Biochemist: The target is a fungal Sm domain-containing protein: MSEFIGSRISLISKSDIRYVGTLVEINSEASTVSLDNVRSFGTEGRKGGKDEYPPSDVVYEQIVFRGSDVKDLRIEEPVKEKAQPAMPQDPAIIGVSL

The starting antibody Fv, with heavy chain (HC) and light chain (LC) each numbered sequentially, is: VH: EVQLEQSGAELMKPGASVKISCKATGYSIYYVRMEWIKQRPGHSLEWIGEILGVLPETYYNEKVKGKVTFTADASSNTAYMQLSSLTSEDSAVYYCARLLPDEDYWGQGTTLTVSS VL: DIELTQSPATLSVTPGDSVSLSCRASQSVSDRLHWYQQKSHESPRLLIKYADVRMSGIPSRFSGSGSGTDFTLSINSVETEDFGVYFCQQDYGLPITFGGGTKLDIK

The predicted pose of the binder on its target:
Amino acid sequence: MSEFIGSRISLISKSDIRYVGTLVEINSEASTVSLDNVRSFGTEGRKGGKDEYPPSDVVYEQIVFRGSDVKDLRIEEPVKEKAQPAMPQDPAIIGVSL
Amino acid sequence: EVQLEQSGAELMKPGASVKISCKATGYSIYYVRMEWIKQRPGHSLEWIGEILGVLPETYYNEKVKGKVTFTADASSNTAYMQLSSLTSEDSAVYYCARLLPDEDYWGQGTTLTVSS
Amino acid sequence: DIELTQSPATLSVTPGDSVSLSCRASQSVSDRLHWYQQKSHESPRLLIKYADVRMSGIPSRFSGSGSGTDFTLSINSVETEDFGVYFCQQDYGLPITFGGGTKLDIK
Repeated sequence: MSEFIGSRISLISKSDIRYVGTLVEINSEASTVSLDNVRSFGTEGRKGGKDEYPPSDVVYEQIVFRGSDVKDLRIEEPVKEKAQPAMPQDPAIIGVSL
Repeated sequence: EVQLEQSGAELMKPGASVKISCKATGYSIYYVRMEWIKQRPGHSLEWIGEILGVLPETYYNEKVKGKVTFTADASSNTAYMQLSSLTSEDSAVYYCARLLPDEDYWGQGTTLTVSS
Repeated sequence: DIELTQSPATLSVTPGDSVSLSCRASQSVSDRLHWYQQKSHESPRLLIKYADVRMSGIPSRFSGSGSGTDFTLSINSVETEDFGVYFCQQDYGLPITFGGGTKLDIK
């Protein structure tokens, strides 16, 4: 259960739209699933080429999904720590902002 | 390969309870909506309801309210349907199914016979 | 509940005949009407999704049409493997419902 929190997951809604985001909460009392940094990939041909919803490049900070409208969840990527950029050893560098 | 494997046929007496299992391979049933469907001999398919195990979220057809309980167990990757207070009207083949329109998967069916 | 009424209940045909199976919904289900085939002693199998989209591996002699309340499954030149029962199903609303089925029999 908790091992999925923080993972990148794929959520398919009852409208056949696939969303990808970071799973941050499954709330049983409210019947909700919350994803962070969410992107919609649309229906991806699941509707046979008719009334398809296109993918979007927009990234939403958070989307809360009603549980009754979720068809499935799948792990896309396990939890990963953000890689830190390599820093050259250069004596001219006196400060770095990440 | 996705497969749904159901428990074997059951012969039961009126008033008893039975628990039908549906084990998935090839995906995690806890995170995917599972449908349960009844088919009496020579009759159409009747939707009993559905479960999304992770919430959990269940929906039961009003016609079976109080008779049926769905559960799902993540560790065994198995969904269950329990029927209580069995009558001859419960004699049927019962299916578990994953009904995604781009792909559908059905269990092989579990035959339940209730006779006195 | 959204009722699906299929007609006729039984079609008796000779291989090579072309047939049409009707499914009527009690209220609009938009395009969320799907067709299944069930052969004797088998689980159902999805043929057509969203009224008119043939599933992969389904022969081109099967086609679907309609929207809203009136839907048709057509089989051009029935083959012996096509005999069985055909169900329509809607997932526009809960509860999910199936039609009563049309049995396609050999004449």

Structural biologist: All the structures here are predicted, and every binding outcome is computed from them rather than measured.

Biochemist: What happens with HC P56L and LC D31E?

Structural biologist: That variant comes out behind in the prediction. HC Pro56 only grazes target Ser28, and LC Asp31 sits near target Asp51, a like charge that glutamate retains. The variant has no reliable pose to explain the loss, and the starting sequence remains the working design.

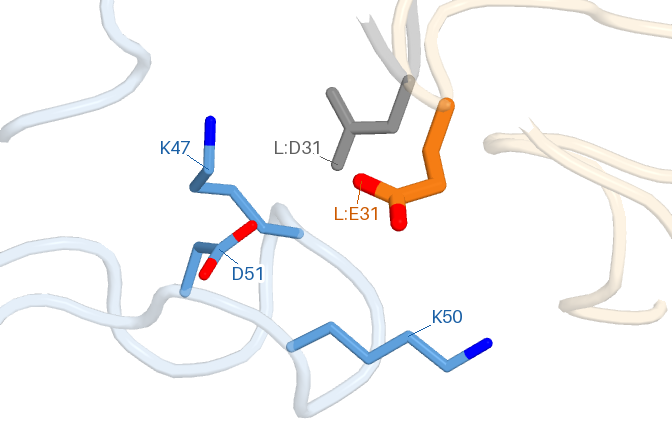
LC D31E near target Lys47, Lys50 and Asp51, with the old side chain gray, the new one orange and target residues blue. Only one of the repeated predictions is pictured each time, with dashes for its possible hydrogen bonds; some don't hold up in repeat predictions, and the text doesn't count them.

Biochemist: And HC Y31L with HC L100Y?

Structural biologist: Computed binding goes up. In CDR-H1, Leu31 keeps the tyrosine's contacts with target Phe4 and Leu73, including a backbone hydrogen bond to the latter, and adds Ile75. In CDR-H3, Tyr100 still lies against target Lys71 but now hydrogen-bonds to it and to Asp16. Either change could help, and both enter the working design.

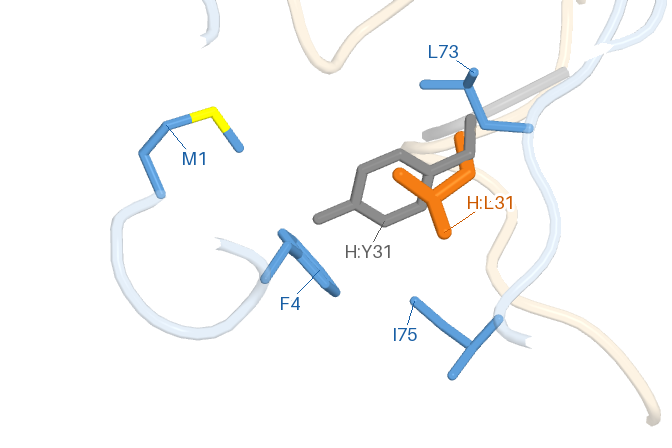
HC Y31L among target Met1, Phe4, Leu73 and Ile75.

Biochemist: What about HC L31F and HC Y100S?

Structural biologist: Predicted affinity decreases sharply. HC Phe31 touches the same residues as leucine, but HC Ser100 gives up target Asp16 and Lys71 and merely brushes Asp72. HC Arg33 also loses its backbone bond to target Lys71. Serine may be too short here, though the effects can't be separated. Neither mutation stays.

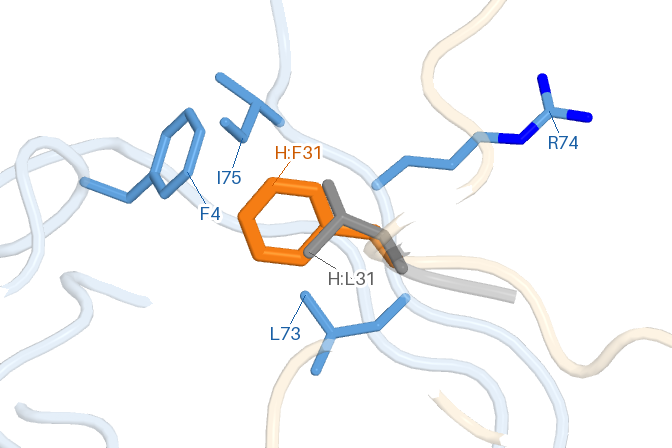
HC L31F with target Phe4, Leu73, Arg74 and Ile75.

Biochemist: How does HC P56D do alone?

Structural biologist: It ranks worse, so proline stays. Both residues hardly reach target Ser28, and contacts elsewhere shift in both directions, which explains little. Proline restricts the backbone, so it may help shape CDR-H2.

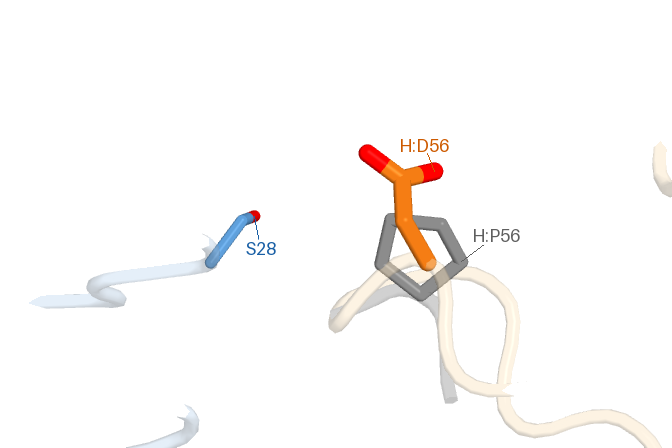
HC P56D beside target Ser28.

Biochemist: And its neighbor, with HC L55S?

Structural biologist: The modelled interaction gets much weaker. HC Leu55 rests against target Ser31 and Gly67 while its backbone hydrogen-bonds to Ser28. With serine, the complex can't be placed with confidence. I infer that this spot needs nonpolar bulk, and the working design keeps leucine.

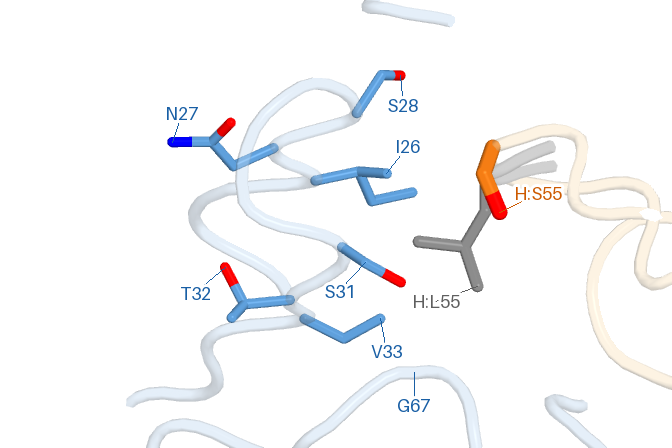
HC L55S, overlaid on the earlier design's pose, with target Ile26, Ser28, Ser31 and Gly67.

Biochemist: What does HC E57D do?

Structural biologist: It comes out ahead in the prediction and is carried forward. HC Asp57 stays against target Ser68 but loses glutamate's hydrogen bond to that backbone, while HC Arg33 regains contact with target Lys71. The contacts offer no clear reason, though a shorter acid might seat the loop more comfortably.

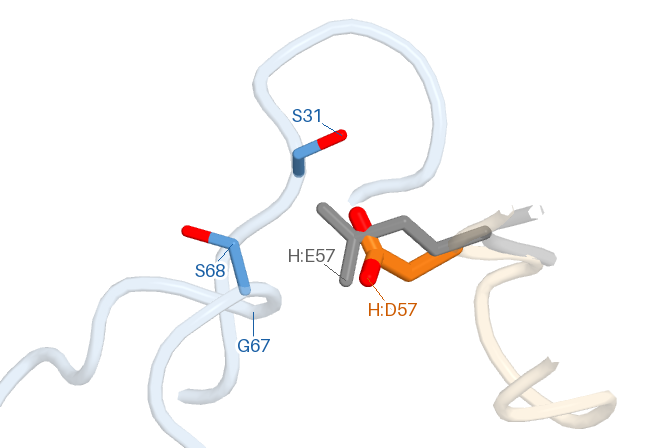
HC E57D near target Ser31, Gly67 and Ser68.

Biochemist: Next, HC Y30L with HC P101L?

Structural biologist: Predicted affinity increases, and both join the working design. HC Tyr30 scarcely meets target Phe4, whereas leucine settles against the ring. HC Pro101 touches target Lys71, but its replacement has no consistent partner in this variant. The added hydrophobic contact is a plausible cause, although a more flexible CDR-H3 could also matter.

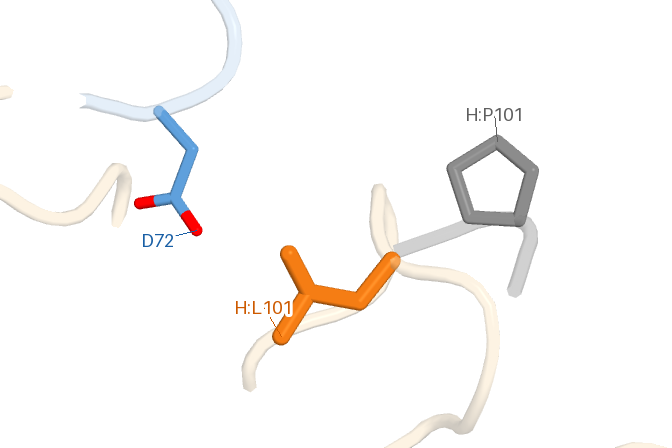
HC P101L near target Asp72, with the old binder overlaid on the new pose.

Biochemist: How about HC L31P and LC Y50R?

Structural biologist: This pair ranks far worse and is dropped, with no dependable pose to inspect. Proline lacks an amide hydrogen, so it could disrupt the backbone bond from HC Leu31 to target Leu73. In CDR-L2, Tyr50 lies against target Asp16 and hydrogen-bonds to it. Arginine might pair with that acid, but it brings positive charge to a lysine-rich area.

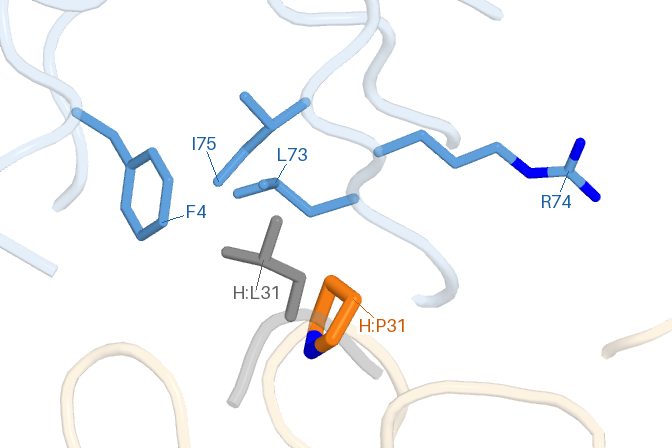
HC L31P with target Phe4, Leu73, Arg74 and Ile75.

Biochemist: What if HC L31F comes with HC D57E?

Structural biologist: Computed binding goes down steeply, so neither is kept. HC Phe31 reaches target Ile9 as well as leucine's partners, and HC Glu57 recovers the bond to target Ser68. But HC Val54 loses target Phe4, and HC Leu55 loses target Ile26. The ring may displace its neighbors, although glutamate is already the less favored residue at HC position 57.

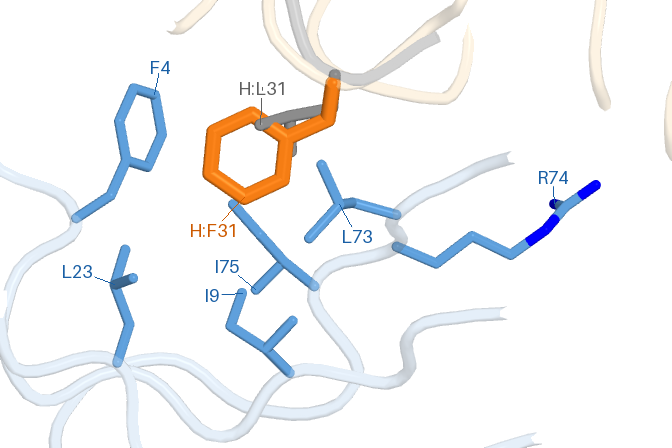
HC L31F among target Phe4, Ile9, Leu23, Leu73 and Ile75.

Biochemist: And HC L31T with HC R98N?

Structural biologist: The variant falls far behind in the prediction, and its pose is uncertain. Threonine offers less nonpolar surface than leucine to target Phe4, Leu73 and Ile75. Asparagine, being neutral, can't replace the salt bridge from HC Arg98 to target Asp72. Either could be costly, and the working design is unchanged.

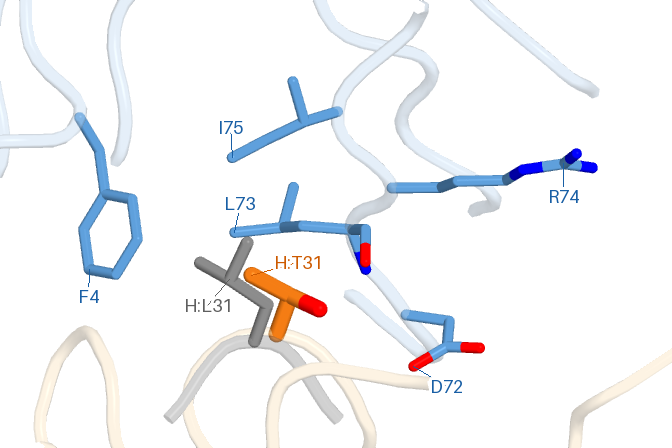
HC L31T, overlaid on the earlier design's pose, with target Phe4, Asp72, Leu73 and Ile75.

Biochemist: What comes of HC V54L and HC L55I?

Structural biologist: The modelled interaction gets stronger, and both are carried forward. HC Leu54 keeps valine's contacts with target Phe4 and Ile26 and extends to Met1 and Leu73. HC Ile55 preserves leucine's contacts with target Ile26, Ser31, Val33 and Gly67, and the backbone bond to Ser28. Nearby, HC Leu52 gains target Leu73, and HC Asp57 hydrogen-bonds to target Ser31. Together, the pair seems to cover the hydrophobic patch more fully.

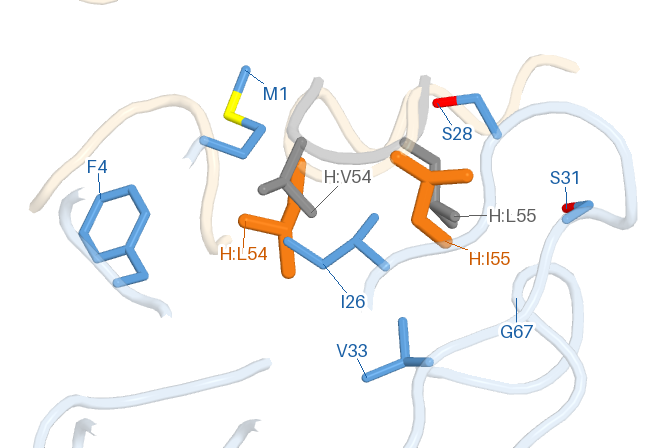
HC V54L and L55I with target Met1, Phe4, Ile26, Ser28, Ser31, Val33 and Gly67.

Biochemist: How does HC L52S fare with HC P56D?

Structural biologist: Predicted affinity decreases greatly, and no trustworthy pose emerges. HC Leu52 lies against target Val70 and Leu73, which a small polar serine would probably leave uncovered. P56D already ranks worse alone, so serine can't take all the blame. Both are discarded.

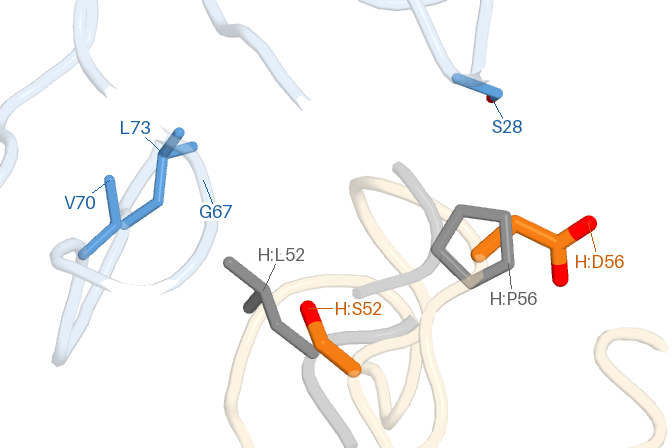
HC L52S and P56D near target Ser28, Gly67, Val70 and Leu73.

Biochemist: What about HC R33N and LC R32S?

Structural biologist: They rank much worse and are left out. HC Arg33 hydrogen-bonds to the target backbone at Gly67 and Val70, despite lying against the like-charged Lys14. Asparagine keeps Val70 and adds a backbone bond to target Lys71, but loses Gly67 and Lys14. In CDR-L1, Arg32 bonds to the backbone of target Lys14, while serine finds no stable contact. The arginines' reach may outweigh any repulsion.

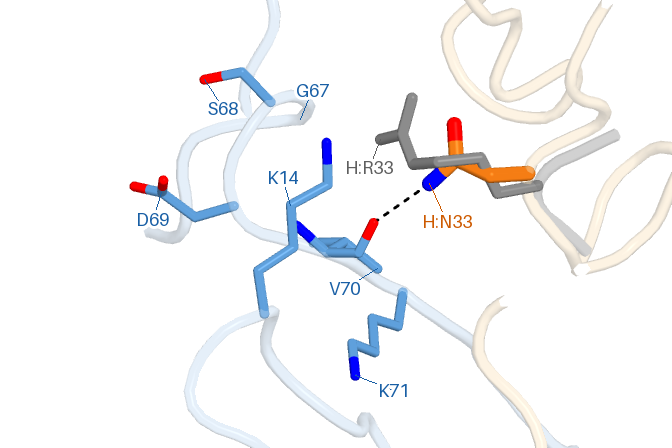
HC R33N with target Lys14, Gly67, Val70 and Lys71.

Biochemist: And HC L31S with HC Y100G?

Structural biologist: Computed binding goes down a long way, so the working design stands. HC Ser31 holds on to target Leu73 but loses Phe4 and Ile75. HC Gly100 retains a backbone bond to target Lys71, without a side chain to lie against it. Backbone bonds apparently can't make up for the missing bulk.

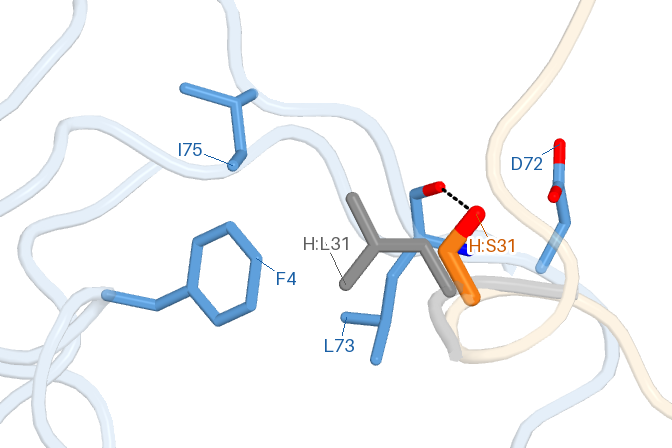
HC L31S with target Phe4, Asp72, Leu73 and Ile75.

Biochemist: What happens with HC I55S and LC D52Q?

Structural biologist: That variant comes out well behind in the prediction, lacks a reliable pose and is set aside. Serine removes the bulk that HC Ile55 presents to target Ile26 and Val33, and glutamine can't form the salt bridge from LC Asp52 to target Lys50. The result echoes HC L55S, so the bridge's own worth is unclear.

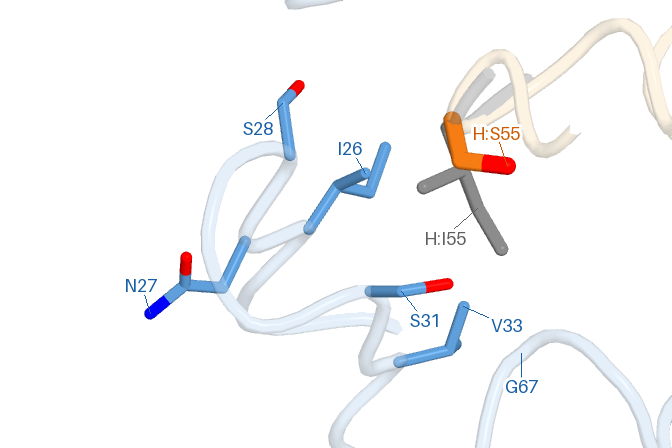
HC I55S, overlaid on the earlier design's pose, with target Ile26, Ser28, Ser31, Val33 and Gly67.

Biochemist: Which design is best overall?

Structural biologist: The one combining HC Y30L, Y31L, V54L, L55I, E57D, L100Y and P101L with the original LC. It ranks far better than the start, with a confidently predicted interface: VH: EVQLEQSGAELMKPGASVKISCKATGYSILLVRMEWIKQRPGHSLEWIGEILGLIPDTYYNEKVKGKVTFTADASSNTAYMQLSSLTSEDSAVYYCARLYLDEDYWGQGTTLTVSS VL: DIELTQSPATLSVTPGDSVSLSCRASQSVSDRLHWYQQKSHESPRLLIKYADVRMSGIPSRFSGSGSGTDFTLSINSVETEDFGVYFCQQDYGLPITFGGGTKLDIK

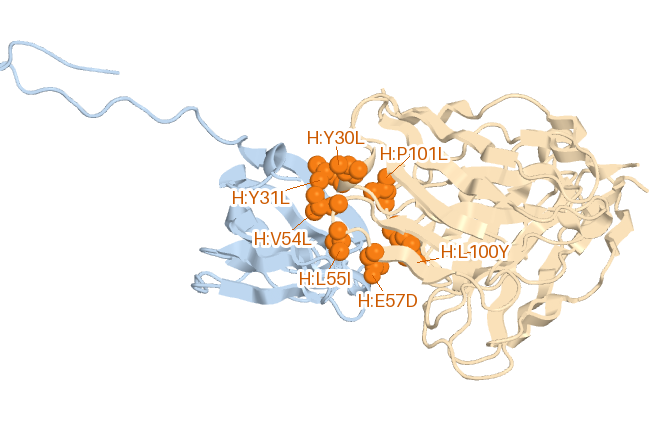
The final complex, with the target pale blue, the binder pale orange and side chains that differ from the start as orange spheres.

Biochemist: So what does this target want from a binder?

Structural biologist: The predictions favor aliphatic side chains over the target patch formed by Phe4, Ile26, Val33, Val70, Leu73 and Ile75. That means leucine at HC 30, 31, 52 and 54, and isoleucine or leucine at HC 55. They also favor tyrosine at HC 100 against target Lys71, aspartate over glutamate at HC 57, and proline at HC 56.

Around that core, the best model keeps salt bridges from HC Arg98 to target Asp72, HC Glu50 to target Lys14, and LC Asp52 to target Lys50. HC Arg33 and LC Arg32 reach the target backbone, and LC Tyr50 bonds to target Asp16. None of these is tested alone.

The clearest things to avoid are serine at HC 55 and aspartate at HC 56. On the evidence of paired mutations, the predictions also disfavor small residues at HC 31, 52 and 100, proline or phenylalanine at HC 31, and shortening the interface arginines.